# Side-chain swaps in a minibinder against a nuclear transport factor 2 family protein

Target, a nuclear transport factor 2 family protein from Actinomycetota: MAHDRSEMEEAFARYCAAAAHGGATGDWRPWVETFVPEVHYVEHLYGEFHGREEVLAWITDTMAPWPISHMREFPWDWYTIDAEQGWLVGQVENRFVDPGDGEVYEGANWTRLVYAGDGLWASEEDVYNPAHFATVVRDWLQAWRTHHPDQPDGPPAPG

Starting minibinder, 93 residues: SEPKKKLKKLLELAEALSEKLDSSSSSSNDDDDKKFRRKSKPQIKFLKTMIRTFLDEIDDDDDDDDDKNDDSVEIVMDLAIRVIESIIRRLAR

Co-folded model of the target and the binder:
Amino acid sequence: MAHDRSEMEEAFARYCAAAAHGGATGDWRPWVETFVPEVHYVEHLYGEFHGREEVLAWITDTMAPWPISHMREFPWDWYTIDAEQGWLVGQVENRFVDPGDGEVYEGANWTRLVYAGDGLWASEEDVYNPAHFATVVRDWLQAWRTHHPDQPDGPPAPG
Amino acid sequence: SEPKKKLKKLLELAEALSEKLDSSSSSSNDDDDKKFRRKSKPQIKFLKTMIRTFLDEIDDDDDDDDDKNDDSVEIVMDLAIRVIESIIRRLAR
């Protein structure tokens, strides 16, 4: 079903704002609510998730522990819309906080969002090179240790 | 090498934990146990990715830069130990 490009752009802007909120606060509920209740989420390393509750549990549990808890910004490098297919495809960075050296540590994935209409997304598929992601994490951890000698393995667990 | 042997052992532990989380969850009725297993699965998948990546890097590196690889690998080993110990501690409760 063909969709309106401007409608998809507005839905994407809300999706991005909600993801930014999730990264900054750890509250992923507004982001999950940009999907339809029966969302199909495919993450090529972690698996498939069905419905908002599974997606919320997965993203919350994945993003909470050290060191991924410090991966907090998700800017898009580029995206393209096929309004006839209802697809948005692009490259999104997964960016760590500055570990203290002023350098940017980020790893990209490609994402396809399939639009459902009415401001909501029906599905997401994320694909990336896990080895490149692992390298970014290792490099960030090394920089963190250099600039946080009192907490070389991260801040204390919240308990 | 010593770092390679330690990473292989850590990978074996991570794989055993992954199997234990999968099979025990099918037999458990405790809601807290189900939540713990759900939370632990993505941590183990992330950890296995980290370990496998740097095992492959050691295997591909036949040159004279062993010291650089050892320092890089130590960070991955410390992360792996922390995650594995946390999960084992929770399973022992």

Helices 2 and 3 of the binder cover a site whose nonpolar target residues include Leu45, Tyr46, Pro67, Pro130, Phe133, Ala134, Val137 and Leu141. The target also presents charges at Asp61, Arg138, Arg145 and Asp153. All structures and binding effects here are model predictions, so experiments might show something different. Each mutant is made from the running best binder and compared with it.

1. Pro42 to Gln is paired with Leu79 to Met; the original residues touch target Tyr46 and Pro67, respectively. The pair is predicted to be strongly deleterious. No reliable binding pose emerges, and the effects of the two swaps cannot be separated.

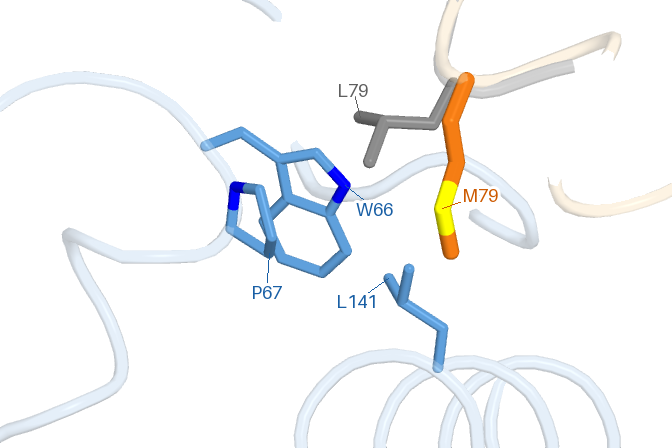
Leu79 to Met, overlaid on the earlier pose, with the old side chain gray, the new one orange and target Trp66, Pro67 and Leu141 blue. In every panel, a dashed line is a polar contact in that particular model; only those that persist from model to model count as bonds in the text.

2. Lys45 to Met replaces a residue that lies against target Tyr46 and hydrogen-bonds to its backbone. The predicted effect is deleterious. Methionine touches target Leu45 instead, and binder Phe46 loses contact with target Pro67. The missing hydrogen bond is a likely cause.

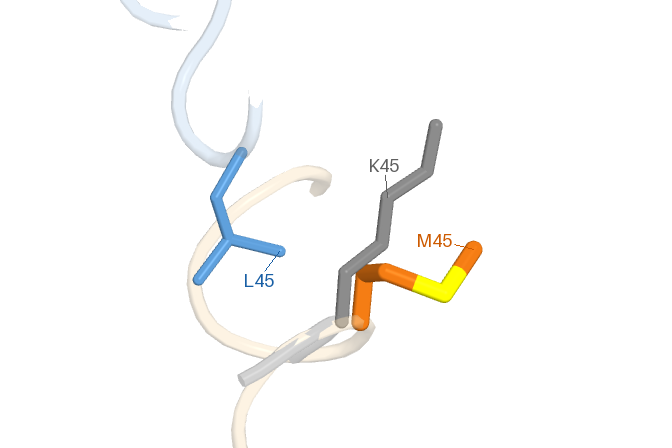
Lys45 to Met beside target Leu45, with the old binder overlaid on the new pose.

3. Phe54 to Trp enlarges a ring that contacts target Ala134 and Arg138. This is predicted to be strongly deleterious. The binder can no longer be placed with confidence, perhaps because the indole is too bulky.

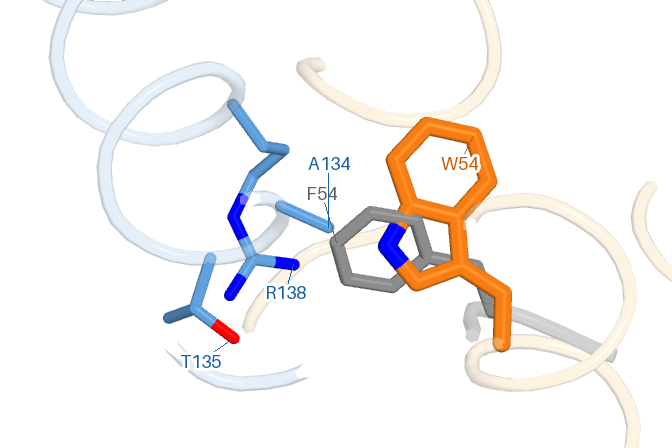
Phe54 to Trp, overlaid on the earlier pose, near target Ala134, Thr135 and Arg138.

4. Phe54 to Gln exchanges the same ring, next to target Ala134 and Arg138, for an amide. The swap is predicted to be beneficial and enters the running best. Gln54 hydrogen-bonds to target Arg138, suggesting that an acceptor suits the guanidinium group better than a nonpolar neighbor does.

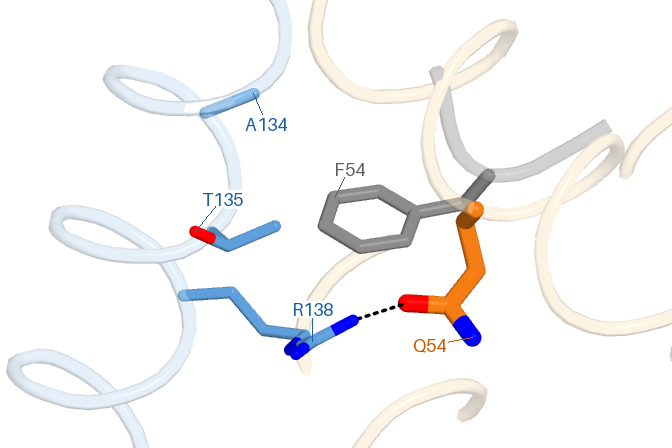
Phe54 to Gln near target Ala134, Thr135 and Arg138.

5. This mutant combines Arg38 to His with Gln43 to Val. Arg38 touches target Ala57 and forms a salt bridge with target Asp61, while Gln43 rests on target Pro65. The combination is predicted to be strongly deleterious and yields no dependable pose. Shorter, mostly uncharged histidine could forfeit the salt bridge, but either swap may be responsible.

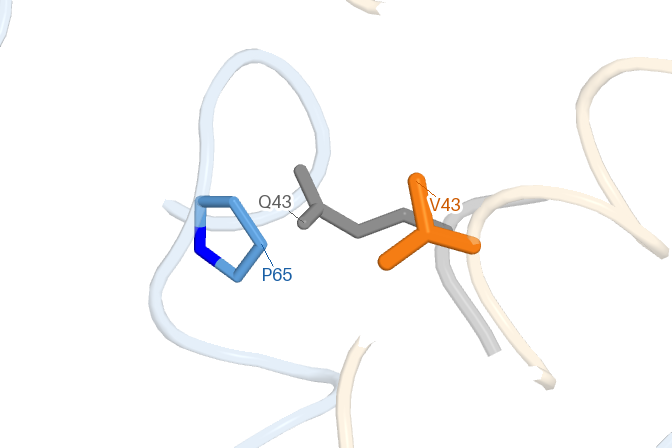
Gln43 to Val, overlaid on the earlier pose, beside target Pro65.

6. Met50 to Gln alters a side chain nestled against target Ala134, Val137 and Arg138. A strongly deleterious effect is predicted, and the binding pose becomes uncertain. Burying an amide against this largely nonpolar surface probably costs hydration without supplying replacement hydrogen bonds.

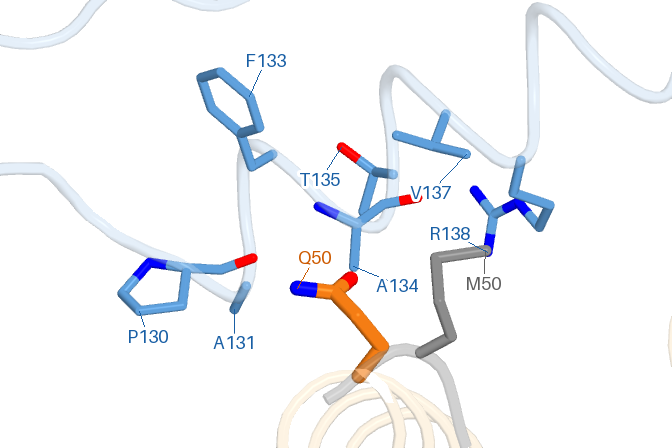
Met50 to Gln, overlaid on the earlier pose, among target residues including Ala134, Val137 and Arg138.

7. Leu79 to Tyr changes a residue that only grazes target Trp66, Pro67 and Leu141. Predicted to be beneficial, it is carried forward. Tyr79 settles against target Pro67 and Leu141, although binder Phe46 loses contact with target Ile68. The ring likely fills space that leucine leaves open.

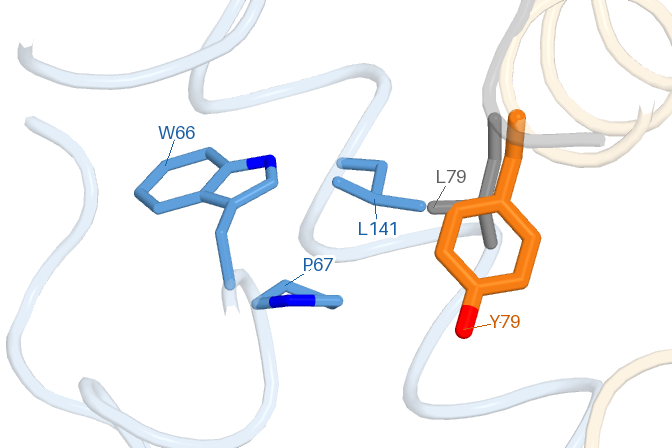
Leu79 to Tyr near target Trp66, Pro67 and Leu141.

8. Asp60 to Asn removes a charge from helix 2 at a position with no persistent target contact. The swap is predicted to be neutral and is not kept. Asn60 also finds no steady partner, which probably explains the indifference.

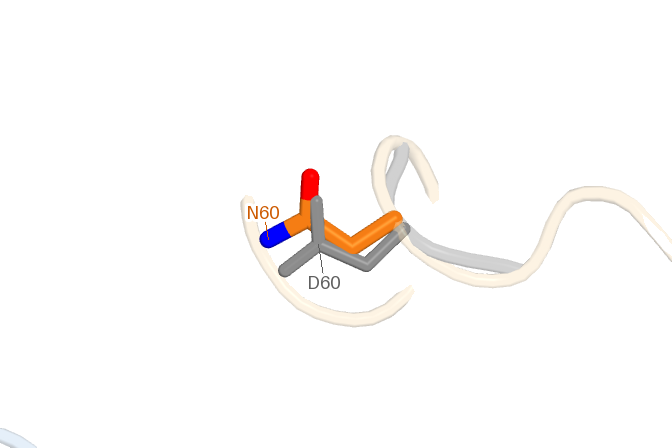
Asp60 to Asn, with no target residue near enough to draw.

9. Gln54 to Leu replaces the amide that hydrogen-bonds to target Arg138. The change is predicted to be deleterious, so glutamine stays. Leucine only brushes that arginine, and binder Arg82 loses its hydrogen bond to the backbone of target Asp153. This supports a preference for a hydrogen-bond acceptor at binder position 54.

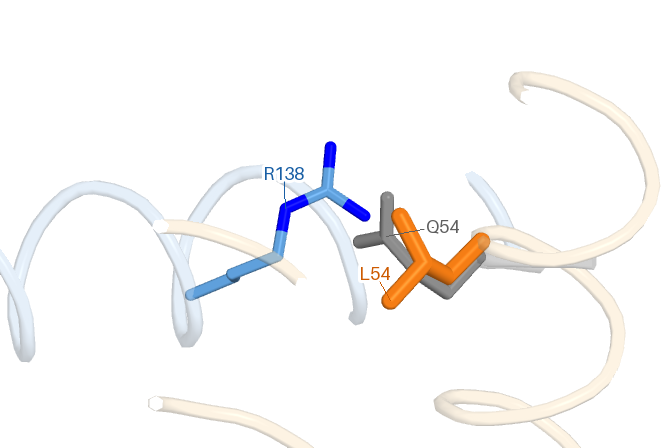
Gln54 to Leu beside target Arg138.

10. Arg38 to Lys accompanies Asp78 to Phe. Arg38 contacts target Ala57 and pairs with target Asp61, while Asp78 forms a salt bridge with target Arg145. Together they are predicted to be strongly deleterious, leaving no trustworthy pose. Phenylalanine cannot form a salt bridge and lysine keeps its charge with altered geometry, so either or both could contribute.

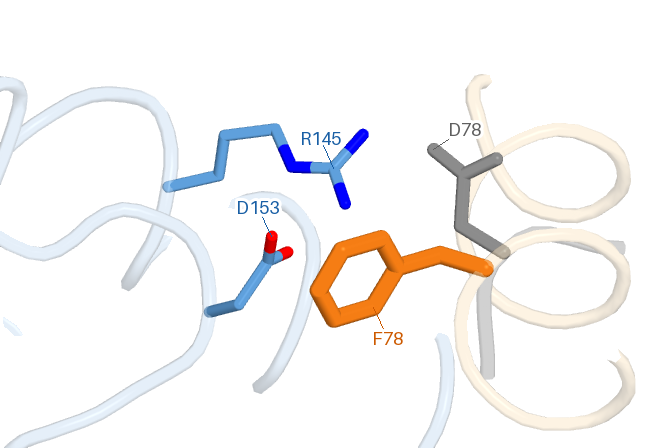
Asp78 to Phe, overlaid on the earlier pose, near target Arg145 and Asp153.

11. Pro42 to Thr and Thr49 to Val change helix 2 residues that touch target Tyr46 and Pro130, respectively. The mutant is predicted to be beneficial and becomes the running best. Both contacts persist, while Thr42 adds target Asp61 and Thr62, and Val49 adds target Leu45. Replacing proline may regularize the helix, and valine's extra methyl may suit its nonpolar neighbors, but neither swap is tested alone.

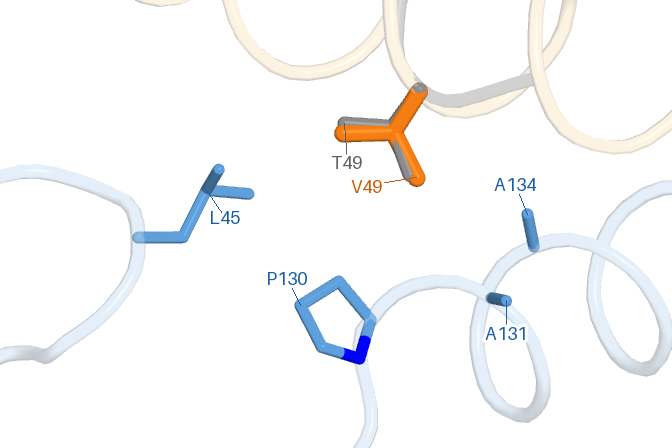
Thr49 to Val near target Leu45, Pro130, Ala131 and Ala134.

12. Asp62 to Pro falls in a binder loop, at a residue without lasting target contact. The prediction is neutral, and the running best is unchanged. Binder Lys39 gains contact with target Pro65, but the proline itself engages nothing steadily, probably leaving it little influence.

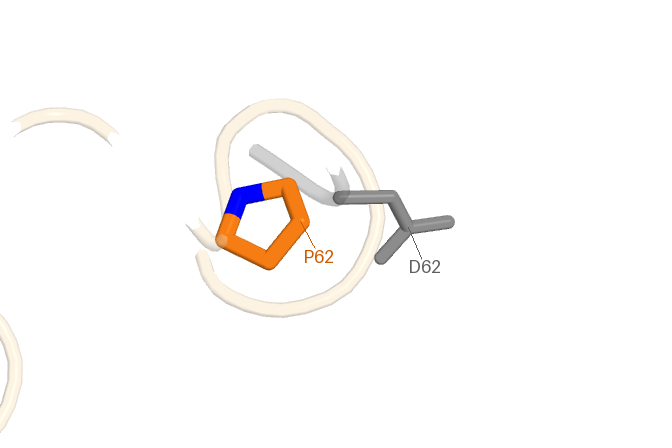
Asp62 to Pro, with no target residue within drawing range.

13. Lys39 to Ala shortens a side chain lying against target Asp61. It is predicted to be neutral and is not adopted. Alanine maintains the contact, which suggests that lysine's charged tip adds little here.

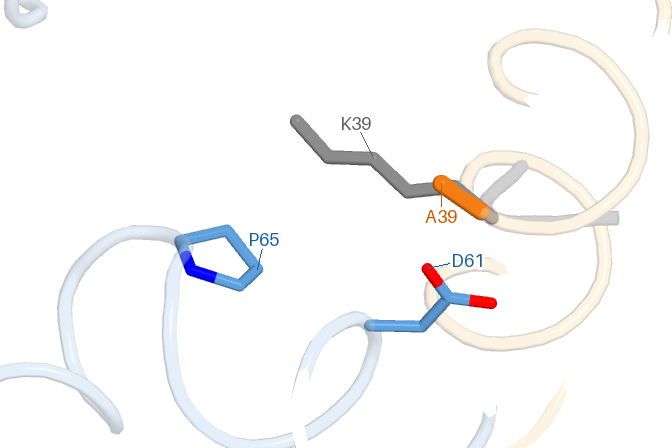
Lys39 to Ala near target Asp61 and Pro65.

14. Phe46 to His alters the ring seated on target Phe133, Ala134 and Val137. This swap is predicted to be strongly deleterious. Of those partners, histidine retains only Val137. Binder Lys45 also loses its hydrogen bond to target Tyr46, although binder Arg38 gains packing against target Asp61. A smaller, more polar ring probably covers the hydrophobic patch poorly.

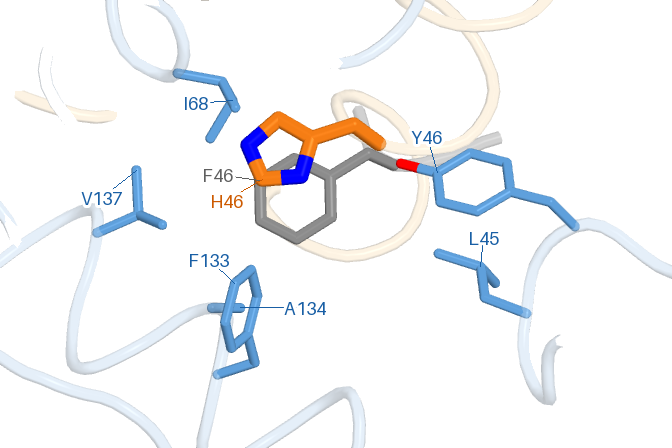
Phe46 to His among target residues including Tyr46, Phe133, Ala134 and Val137.

15. Met50 to Val is combined with Ile75 to Val. Met50 touches target Ala134, Val137 and Arg138, and Ile75 touches target Arg138, Leu141, Gln142 and Arg145. The pair is predicted to be neutral and is set aside. Val50 keeps only target Ala134, Val75 keeps target Leu141 and Gln142, and binder Lys45 loses its hydrogen bond. New packing of binder Arg38, Lys39 and Arg82 against target Asp61, Pro65 and Trp66, respectively, may compensate.

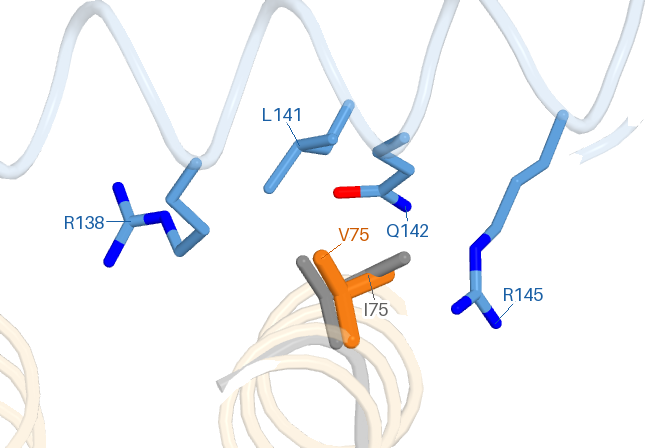
Ile75 to Val near target Arg138, Leu141, Gln142 and Arg145.

16. Tyr79 to Phe removes the hydroxyl from a ring that now rests on target Pro67. A neutral effect is predicted, and tyrosine stays. Phe79 touches target Pro67 and Leu141, while binder Arg38 and Lys39 gain packing against target Asp61 and Pro65. The ring appears to matter more than its hydroxyl.

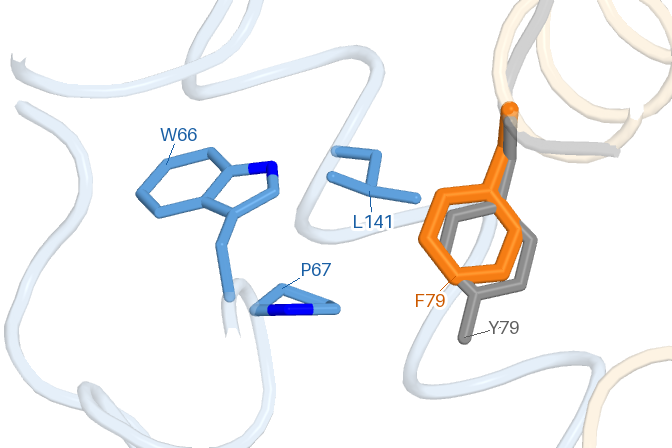
Tyr79 to Phe near target Trp66, Pro67 and Leu141.

17. Arg38 to Tyr comes with Phe46 to Glu. Arg38 meets target Ala57 and Asp61, and Phe46 covers target Phe133, Ala134 and Val137. The mutant is predicted to be strongly deleterious, with no convincing pose. Losing a salt bridge and burying a charge are both plausible causes.

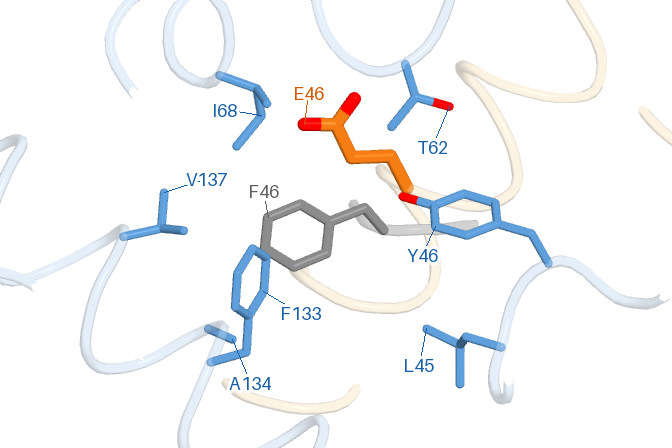
Phe46 to Glu, overlaid on the earlier pose, among target residues including Phe133, Ala134 and Val137.

The best design overall is mutant 11, which carries Pro42 to Thr, Thr49 to Val, Phe54 to Gln and Leu79 to Tyr. It is predicted to be far better than the starting binder, and its interface is modelled with confidence.

Final sequence: SEPKKKLKKLLELAEALSEKLDSSSSSSNDDDDKKFRRKSKTQIKFLKVMIRTQLDEIDDDDDDDDDKNDDSVEIVMDYAIRVIESIIRRLAR

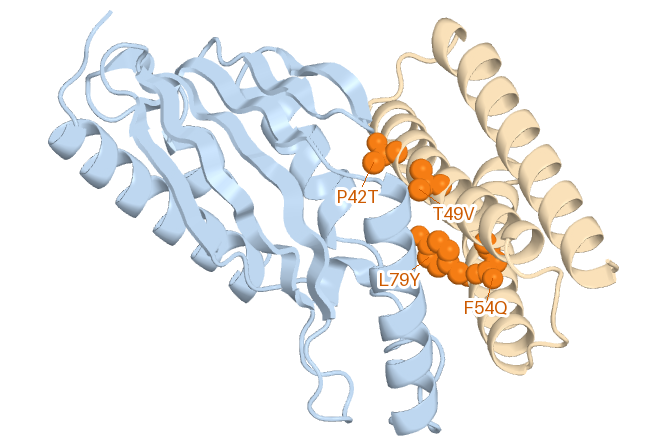
The final complex, with the target pale blue, the binder pale orange and side chains that differ from the start as orange spheres.

The predictions favor a binder with a nonpolar center and matched polar groups around it. On helix 2, Phe46 and Met50 cover the target surface around Ala134 and Val137, while Thr42 and Val49, favored as a pair, extend the contact. On helix 3, position 79 prefers an aromatic ring against target Pro67, and Ile75 lies along target Leu141. Valines at binder positions 50 and 75 are tolerated together.

Among polar contacts, the predictions favor a donor at binder position 45 for the backbone of target Tyr46 and an acceptor at position 54 for target Arg138. The final model also has salt bridges from binder Arg38, Glu57, Asp78 and Arg82 to target Asp61, Arg138, Arg145 and Asp153, respectively, though none is tested in isolation. The swaps at binder positions 39, 60 and 62 make little predicted difference. The binder changes to avoid, according to the predictions, are polar residues at 46 or 50, methionine at 45, and hydrophobic residues at 54, especially tryptophan.